# Nanobody mutations at the surface of a response regulator receiver domain

The target is a response regulator receiver domain-containing protein from Flavobacteriaceae, and the sequence used may represent only one domain. The binder is a 117-residue nanobody. All structures and outcomes here are computed, and none has been tested experimentally.

Target sequence: MLKSICIVDDSSIFLFTAEKMISFLNLAEEVITFKNGEEALTYFKNLKNNEQQFPDLTLLDINMPKMNGWEFLEALKELSIKALNIYIVSSSVDPTDIEKSNMYDVLNGYLYKPLSPEILREVIENCN

Starting nanobody: QVQLVESGGGLVQSGDSLRLSCTASGRTSLLILMGWYRQAPGKRRELVADILVNGELFYADSVKGRFTISRDNTKDTVYLQMNSLKPEDTAVYYCNALLHLVKNPYWGKGTQVTVSS

Predicted starting complex, target first:
Amino acid sequence: MLKSICIVDDSSIFLFTAEKMISFLNLAEEVITFKNGEEALTYFKNLKNNEQQFPDLTLLDINMPKMNGWEFLEALKELSIKALNIYIVSSSVDPTDIEKSNMYDVLNGYLYKPLSPEILREVIENCN
Amino acid sequence: QVQLVESGGGLVQSGDSLRLSCTASGRTSLLILMGWYRQAPGKRRELVADILVNGELFYADSVKGRFTISRDNTKDTVYLQMNSLKPEDTAVYYCNALLHLVKNPYWGKGTQVTVSS
Repeated sequence: MLKSICIVDDSSIFLFTAEKMISFLNLAEEVITFKNGEEALTYFKNLKNNEQQFPDLTLLDINMPKMNGWEFLEALKELSIKALNIYIVSSSVDPTDIEKSNMYDVLNGYLYKPLSPEILREVIENCN
Repeated sequence: QVQLVESGGGLVQSGDSLRLSCTASGRTSLLILMGWYRQAPGKRRELVADILVNGELFYADSVKGRFTISRDNTKDTVYLQMNSLKPEDTAVYYCNALLHLVKNPYWGKGTQVTVSS
């Protein structure tokens, strides 16, 4: 069981579904959600500035308003935030996104929608 | 953390058929898709066919109607049935897999298909 999972996705349906699945499966003590990268980045900056713990796992959508997932990853890189478990969650397989992901060491990999209970358990175990 | 083993390549005559197989082993619960690429001498590796675990299929235009990709739901194995082979199908055929949790696809070592006229 993780202490915290952060989900950054502009889909209210995805956020609700993921939150319920995490709760039902007892995967985390806390789930923190943001509808865009800008709000998520403000949260991460506050954690860094106050020397607080980052989420144990972050699930990050690419296509979001205000600040997309790539811009969020770039901001984390510039802030030298590391030792995180960040996965992009995508609805499609795009070779250009795969190549772009290799530019970000903070990014651990991809998850593809829809997320099954089995996949969520695998990603949680990968964080340990 | 997946290994891919191809088989079924060989030398055949134009118009013949071959069936390739590729079995994935390891952390196969994470599979998103498996498929086939090919590379002829002096050319770039090109996608031939993909099958997603949800059953969705893709074929390159050059093989539509002649090649069929299929998946054994119980064995993490994909097959490429190649009918009406032409000399231009001559290539090394590589199995490919994309998984959750990783940045890059996995590749098999390849199997040679040679089609003589």

Numbering runs sequentially along each chain, without an antibody scheme. The site comprises the target's Gly109 to Tyr112 strand, the region from Ser91 to Asn108 on one side, and the helix bearing Ile119, Glu122 and Val123 on the other. Every mutation is in the nanobody, and each design is compared with the working design, the best so far.

## CDR3 along the target strand

The first design, Arg27 to Tyr with Leu101 to Pro, is predicted to bind more weakly. Arg27 in CDR1 forms a salt bridge with target Glu122, while Leu101 in CDR3 packs against target Leu111 and its neighbours and hydrogen-bonds to Tyr110, backbone to backbone. The variant has no reliable placement. Tyrosine lacks the charge and proline the backbone NH, so either could be responsible.

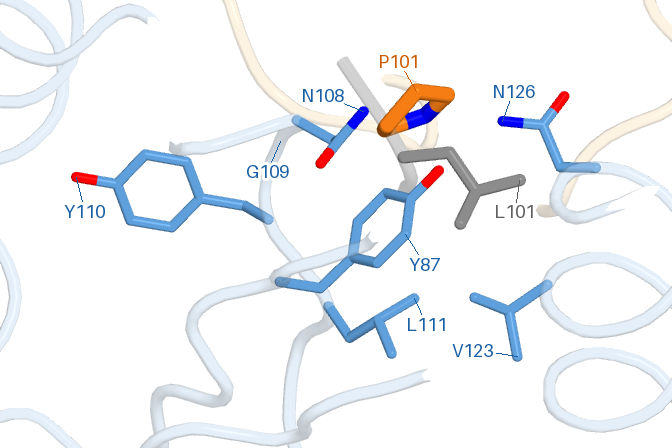
Leu101 to Pro, laid onto the earlier pose near target Tyr110 and Leu111, with the old side chain gray, the new one orange and target residues blue. Throughout, dashed lines are the polar contacts of just the one model drawn; only those that persist from model to model count as bonds in the text.

Grafting Leu99 to Phe and Leu101 to Tyr onto the working design loosens its predicted grip. Leu99 has no persistent target contact, and the variant's position is uncertain. The tyrosine hydroxyl may suit Leu101's largely nonpolar surroundings poorly, or Phe99 may disturb the loop.

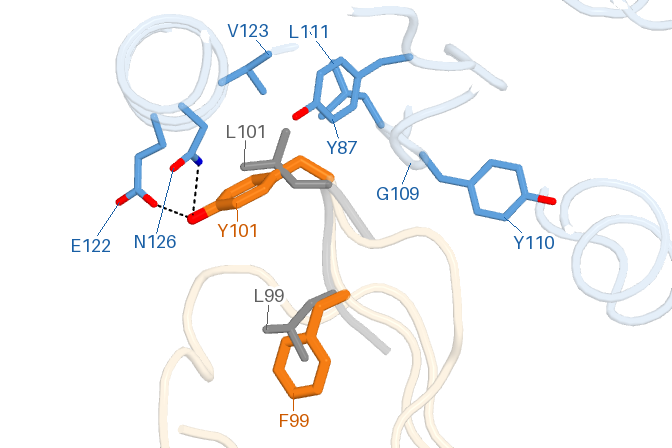
Leu101 to Tyr and Leu99 to Phe, with target Tyr87, Leu111 and Val123.

The predicted effect of His100 to Gln is much stronger binding. Like histidine, this CDR3 glutamine packs against target Leu111 and Tyr112 and hydrogen-bonds to the Tyr112 backbone, though it leaves Ile119. CDR2 now engages: Asp50 meets target Pro95, and Val53 and Asn54 meet Tyr112. Leu33 and Leu98 lose target Val93, and Leu101 loses Tyr87. The flexible amide may permit a better overall seating. Gln100 is carried forward.

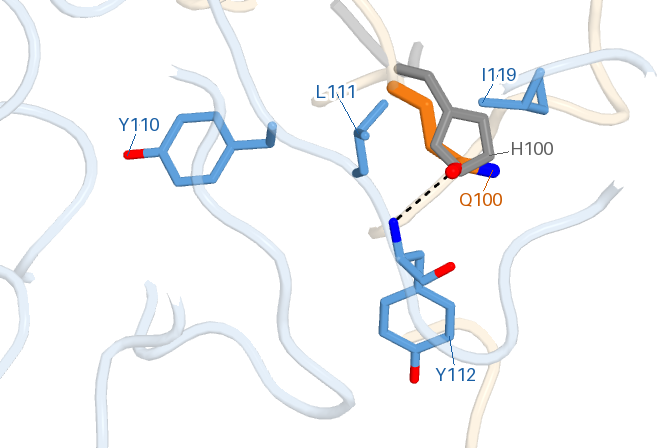
His100 to Gln beside target Leu111, Tyr112 and Ile119.

All told, the variant with Leu30 to His and Lys103 to Gly is predicted to bind much more weakly. Leu30 in CDR1 only grazes target Ile119, whereas Lys103 in CDR3 hydrogen-bonds to the backbone of target Ser101, Tyr104 and Leu107. No dependable pose emerges. Losing the lysine is the likelier cause, though it is not isolated here.

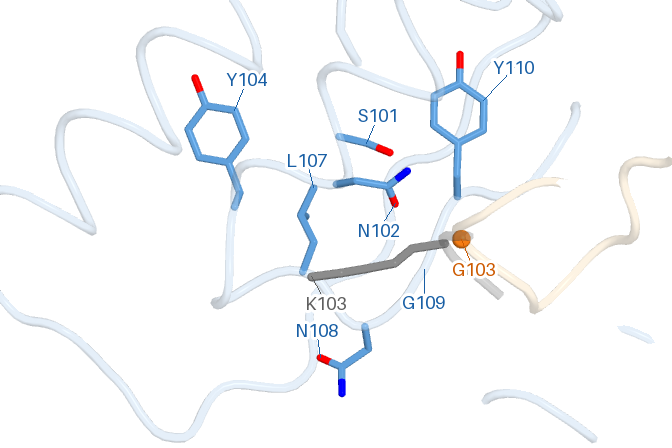
Lys103 to Gly, with target Ser101, Tyr104 and Leu107.

Introducing Leu98 to Ile greatly loosens the modelled grip. This CDR3 leucine packs against target Ile98 and Tyr110, and its replacement keeps only the former. The two side chains are isomers, so the loss probably reflects shape: isoleucine branches closer to the backbone.

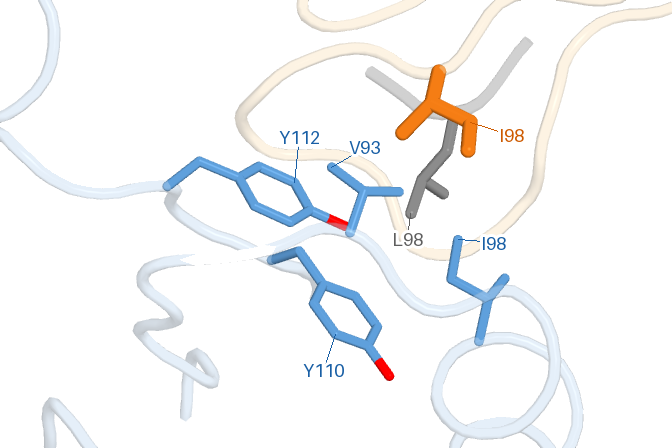
Leu98 to Ile among target Val93, Ile98 and Tyr110.

With Lys103 to Thr, binding is expected to become much weaker. The complex is no longer well defined. Lysine's terminal amine probably gathers backbone carbonyls where the target's Ser101 helix ends, and threonine has neither the reach nor the charge to do so.

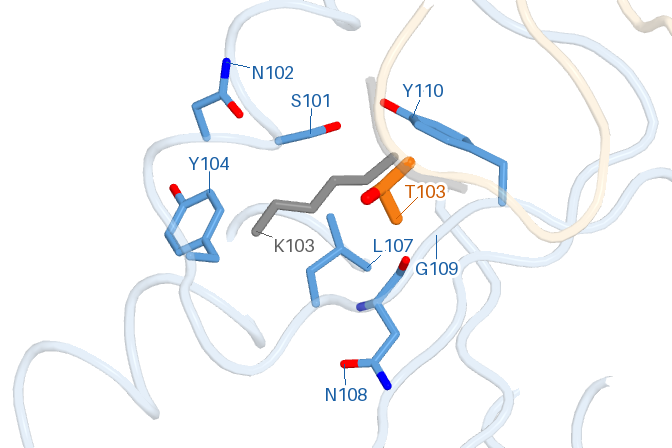
Lys103 to Thr, laid onto the earlier pose near target Ser101, Tyr104 and Leu107.

## CDR2 and the nonpolar patches flanking the strand

The variant with Leu52 to Met and Leu101 to Phe is predicted to bind more strongly. In CDR2, Leu52 touches target Ser92, and methionine also reaches Val93 and Tyr112. Leu101, which by this stage packs only against target Glu122, gives way to a ring that adds Leu111, Ile119 and Val123 while keeping the Tyr110 backbone bond. Leu33 also regains target Val93. Both mutations plausibly bury more nonpolar surface, and both are retained, with their shares unresolved.

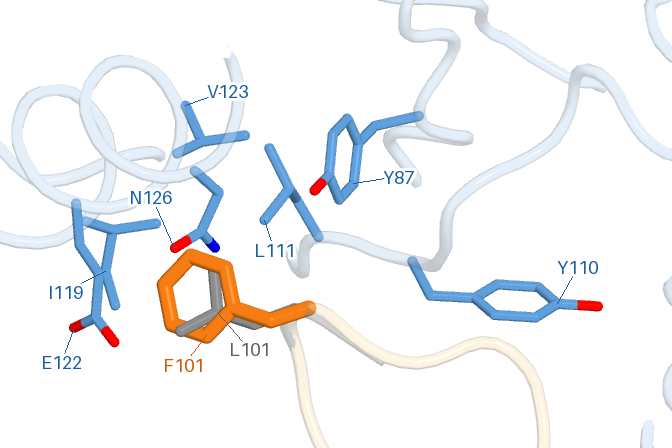
Leu101 to Phe against target Leu111, Ile119, Glu122 and Val123.

Adding Phe58 to Lys and Val102 to Gly sharply loosens the predicted grip. Phe58 in CDR2 rests on target Pro95 and Thr96, and Val102 in CDR3 pairs with the Tyr110 backbone. The variant cannot be placed with confidence. Lysine removes a flat packing surface, and glycine may make the paired segment too flexible.

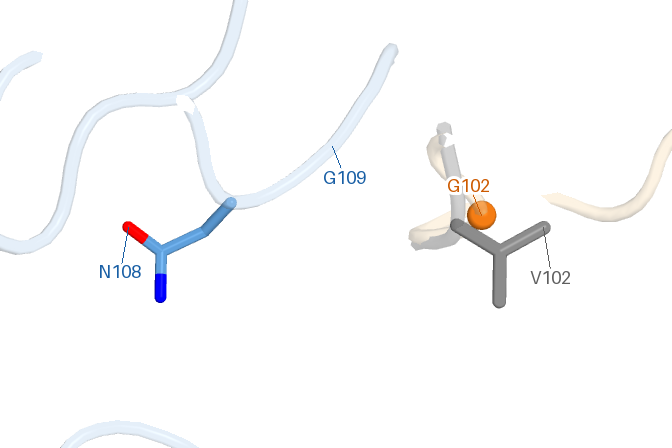
Val102 to Gly beside target Asn108 and Gly109.

The expected effect of Leu33 to Ile with Phe101 to Ile is much weaker binding. Position 33 in CDR1 keeps target Val93 and Ile98, but Ile101 loses Leu111 and Val123. Val102 loses its Tyr110 bond, Gln100 leaves Leu111 and Ile32 leaves Val93, although Lys103 gains a backbone bond to target Asn108. The smaller side chain at 101 may underfill its site and let CDR3 shift.

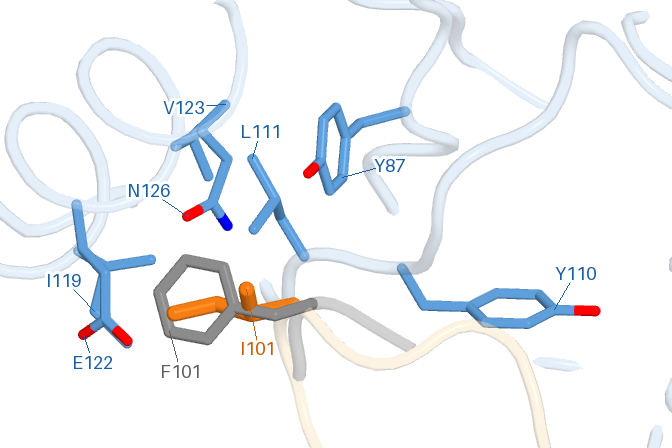
Phe101 to Ile near target Leu111, Ile119 and Val123.

The design with Asp50 to Leu and Asn104 to Gln is computed to bind much more weakly. Asp50 lies against target Pro95, and Asn104 in CDR3 hydrogen-bonds to target Asn102. The variant's pose is unresolved. Leucine may crowd the proline, or the longer amide may misalign the bond.

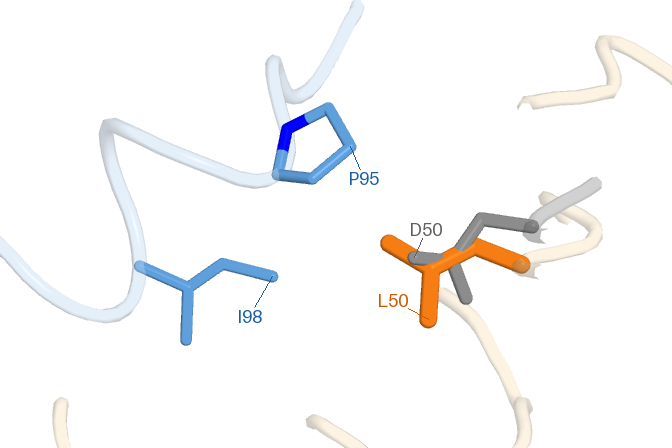
Asp50 to Leu, with target Pro95 and Ile98.

Grafting on Leu33 to Phe and Val53 to Thr greatly weakens the predicted hold. Phe33 keeps target Ile98 but trades Val93 for Pro95. Thr53 still packs against target Tyr112, now joined by Asn54, while Phe58 loses target Thr96 and Leu98 loses target Ile98. The bulky ring may displace its neighbours, though threonine's polarity could also contribute.

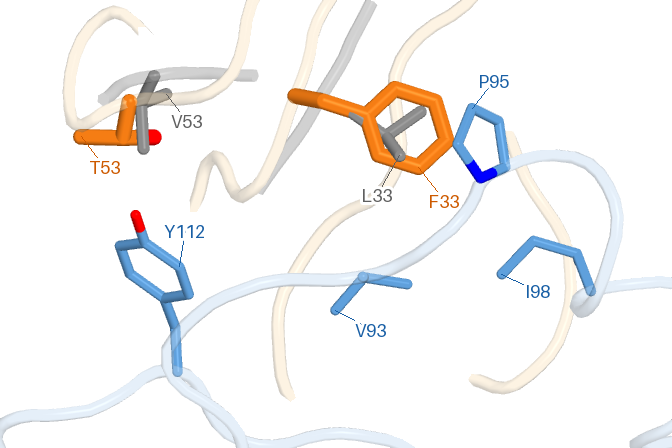
Leu33 to Phe and Val53 to Thr, with target Val93, Pro95, Ile98 and Tyr112.

## The centre of the interface and its rim

Leu98 to Ile, now in the Met52 and Phe101 background, is again expected to make binding much weaker. Contact with target Tyr110 disappears as before. Gln100 gains target Ile119, but Ile32, Leu33 and Val53 lose target Val93, Ile98 and Tyr112, respectively. Leucine's shape appears to support the surrounding packing.

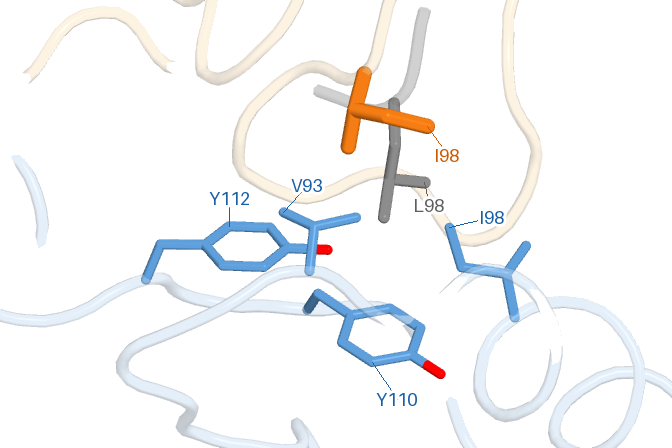
Leu98 to Ile, with target Val93, Ile98, Tyr110 and Tyr112.

The variant with Arg27 to Tyr and Leu98 to Phe is predicted to bind much more weakly. It has no trustworthy pose. Tyrosine cannot form the salt bridge with target Glu122, and phenylalanine may not fit leucine's place against target Ile98 and Tyr110.

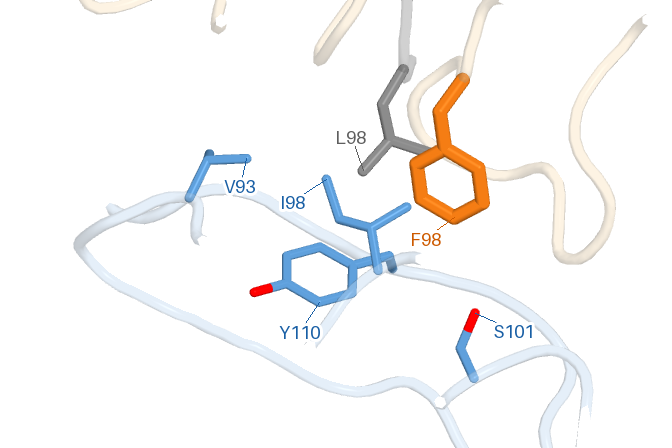
Leu98 to Phe near target Val93, Ile98 and Tyr110.

Introducing Arg27 to Lys and Gln100 to Tyr greatly loosens the modelled grip. The new contacts cannot be assigned reliably. Lysine retains the charge that pairs with target Glu122, so suspicion falls more on tyrosine, which may be too bulky to reproduce glutamine's bond to the Tyr112 backbone. Neither mutation is tested alone.

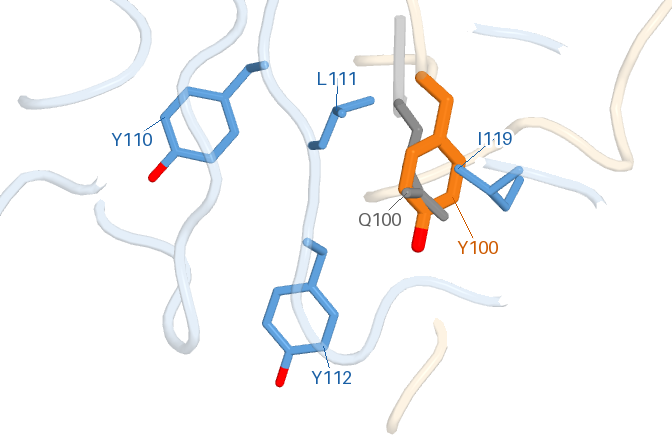
Gln100 to Tyr beside target Leu111, Tyr112 and Ile119.

With Val53 to Thr and Phe58 to Tyr, binding is predicted to become much weaker. Position 53 loses target Tyr112, and position 58 loses Pro95 and Thr96. Ile32, Leu33 and Asp50 also shed contacts, although Leu98 gains target Val93 and Gln100 gains Ile119. Each mutation adds a hydroxyl to a nonpolar packing group, which may discourage CDR2 from settling on the target.

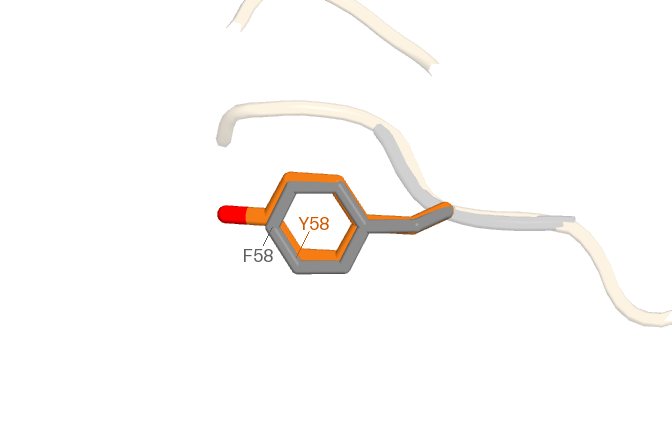
Phe58 to Tyr, with the old binder laid onto the new pose and no target residue close enough to draw.

All told, the Leu98 to Glu and Val102 to Pro variant is predicted to bind much more weakly. Glu98 only brushes target Ile98 and Asn102, and Pro102 grazes Asn108 and loses the Tyr110 backbone bond. Gln100 now pairs with Tyr110, and the CDR1 and CDR2 contacts rearrange. A charge in the nonpolar centre and a missing backbone NH are both plausible causes.

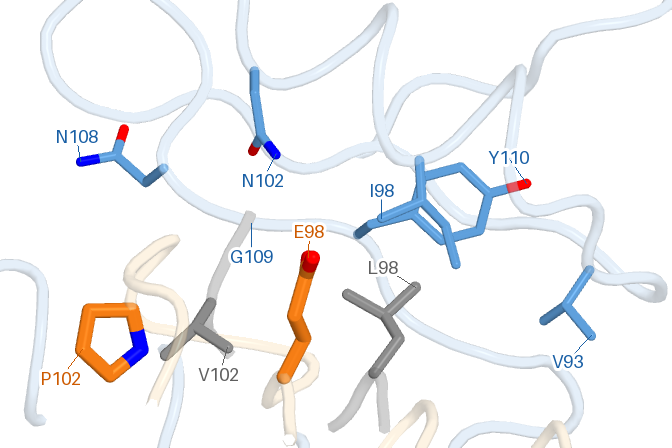
Leu98 to Glu and Val102 to Pro, with target Ile98, Asn102, Asn108 and Tyr110.

Grafting Asp50 to Asn and Val102 to Arg onto the working design improves its predicted grip. Asn50 still packs against target Pro95, Arg102 preserves the Tyr110 backbone bond, and Asn54 loses its hydrogen bond to Tyr112. These contacts do not explain the gain. Both mutations make the nanobody more positive, which might suit this acidic target, and both are kept.

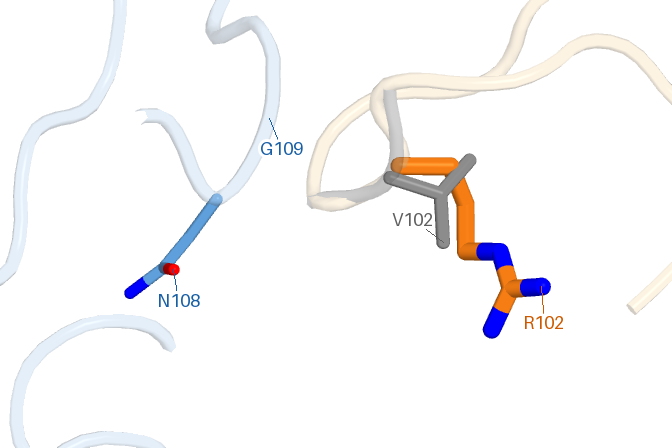
Val102 to Arg beside target Asn108 and Gly109.

The computed effect of Lys103 to Met is much weaker binding. The variant finds no well-supported pose. Methionine approaches lysine in length but cannot donate hydrogen bonds to the backbone of target Ser101, Tyr104 and Leu107. Together with the glycine and threonine designs, this suggests that the charged amine matters.

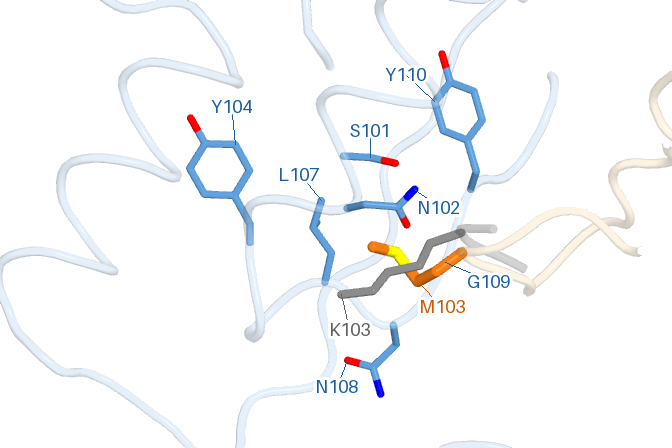
Lys103 to Met, with target Ser101, Tyr104, Leu107 and Asn108.

## The complete interface

The best design carries Asp50 to Asn, Leu52 to Met, His100 to Gln, Leu101 to Phe and Val102 to Arg. It is predicted to bind much more strongly than the starting nanobody, with a confidently modelled interface.

Final nanobody: QVQLVESGGGLVQSGDSLRLSCTASGRTSLLILMGWYRQAPGKRRELVANIMVNGELFYADSVKGRFTISRDNTKDTVYLQMNSLKPEDTAVYYCNALLQFRKNPYWGKGTQVTVSS

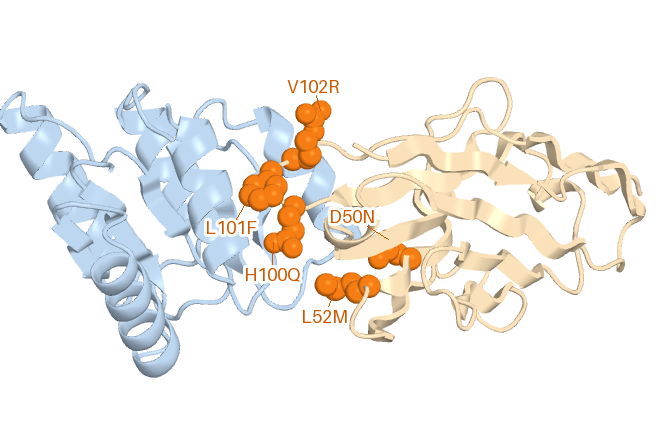
The final complex, with the target pale blue, the nanobody pale orange and side chains that differ from the start as orange spheres.

The predictions favor a CDR3 that pairs with the target's Tyr110 backbone through positions 101 and 102, with a specific side chain on either side. The clearest preferences, each isolated by single mutations, are Leu98 against target Ile98 and Tyr110, Gln100 bonded to the Tyr112 backbone, and Lys103 bonded to the backbone of target Ser101, Tyr104 and Leu107.

Paired mutations give less certain support to Phe101 against target Leu111, Ile119 and Val123, and to nonpolar Leu33, Met52, Val53 and Phe58 over the target's Val93, Pro95 and Tyr112 surface. Asn50 and Arg102 are favored together. The Arg27 salt bridge to target Glu122 and the Asn104 bond to target Asn102 persist, but their individual worth is untested.

The predictions argue against replacing Lys103 with a neutral residue or changing the shape of Leu98. More tentatively, they disfavor proline or glycine in the paired segment, charge at 98, bulky rings at 33 or 100, and added hydroxyls on the nonpolar packing residues.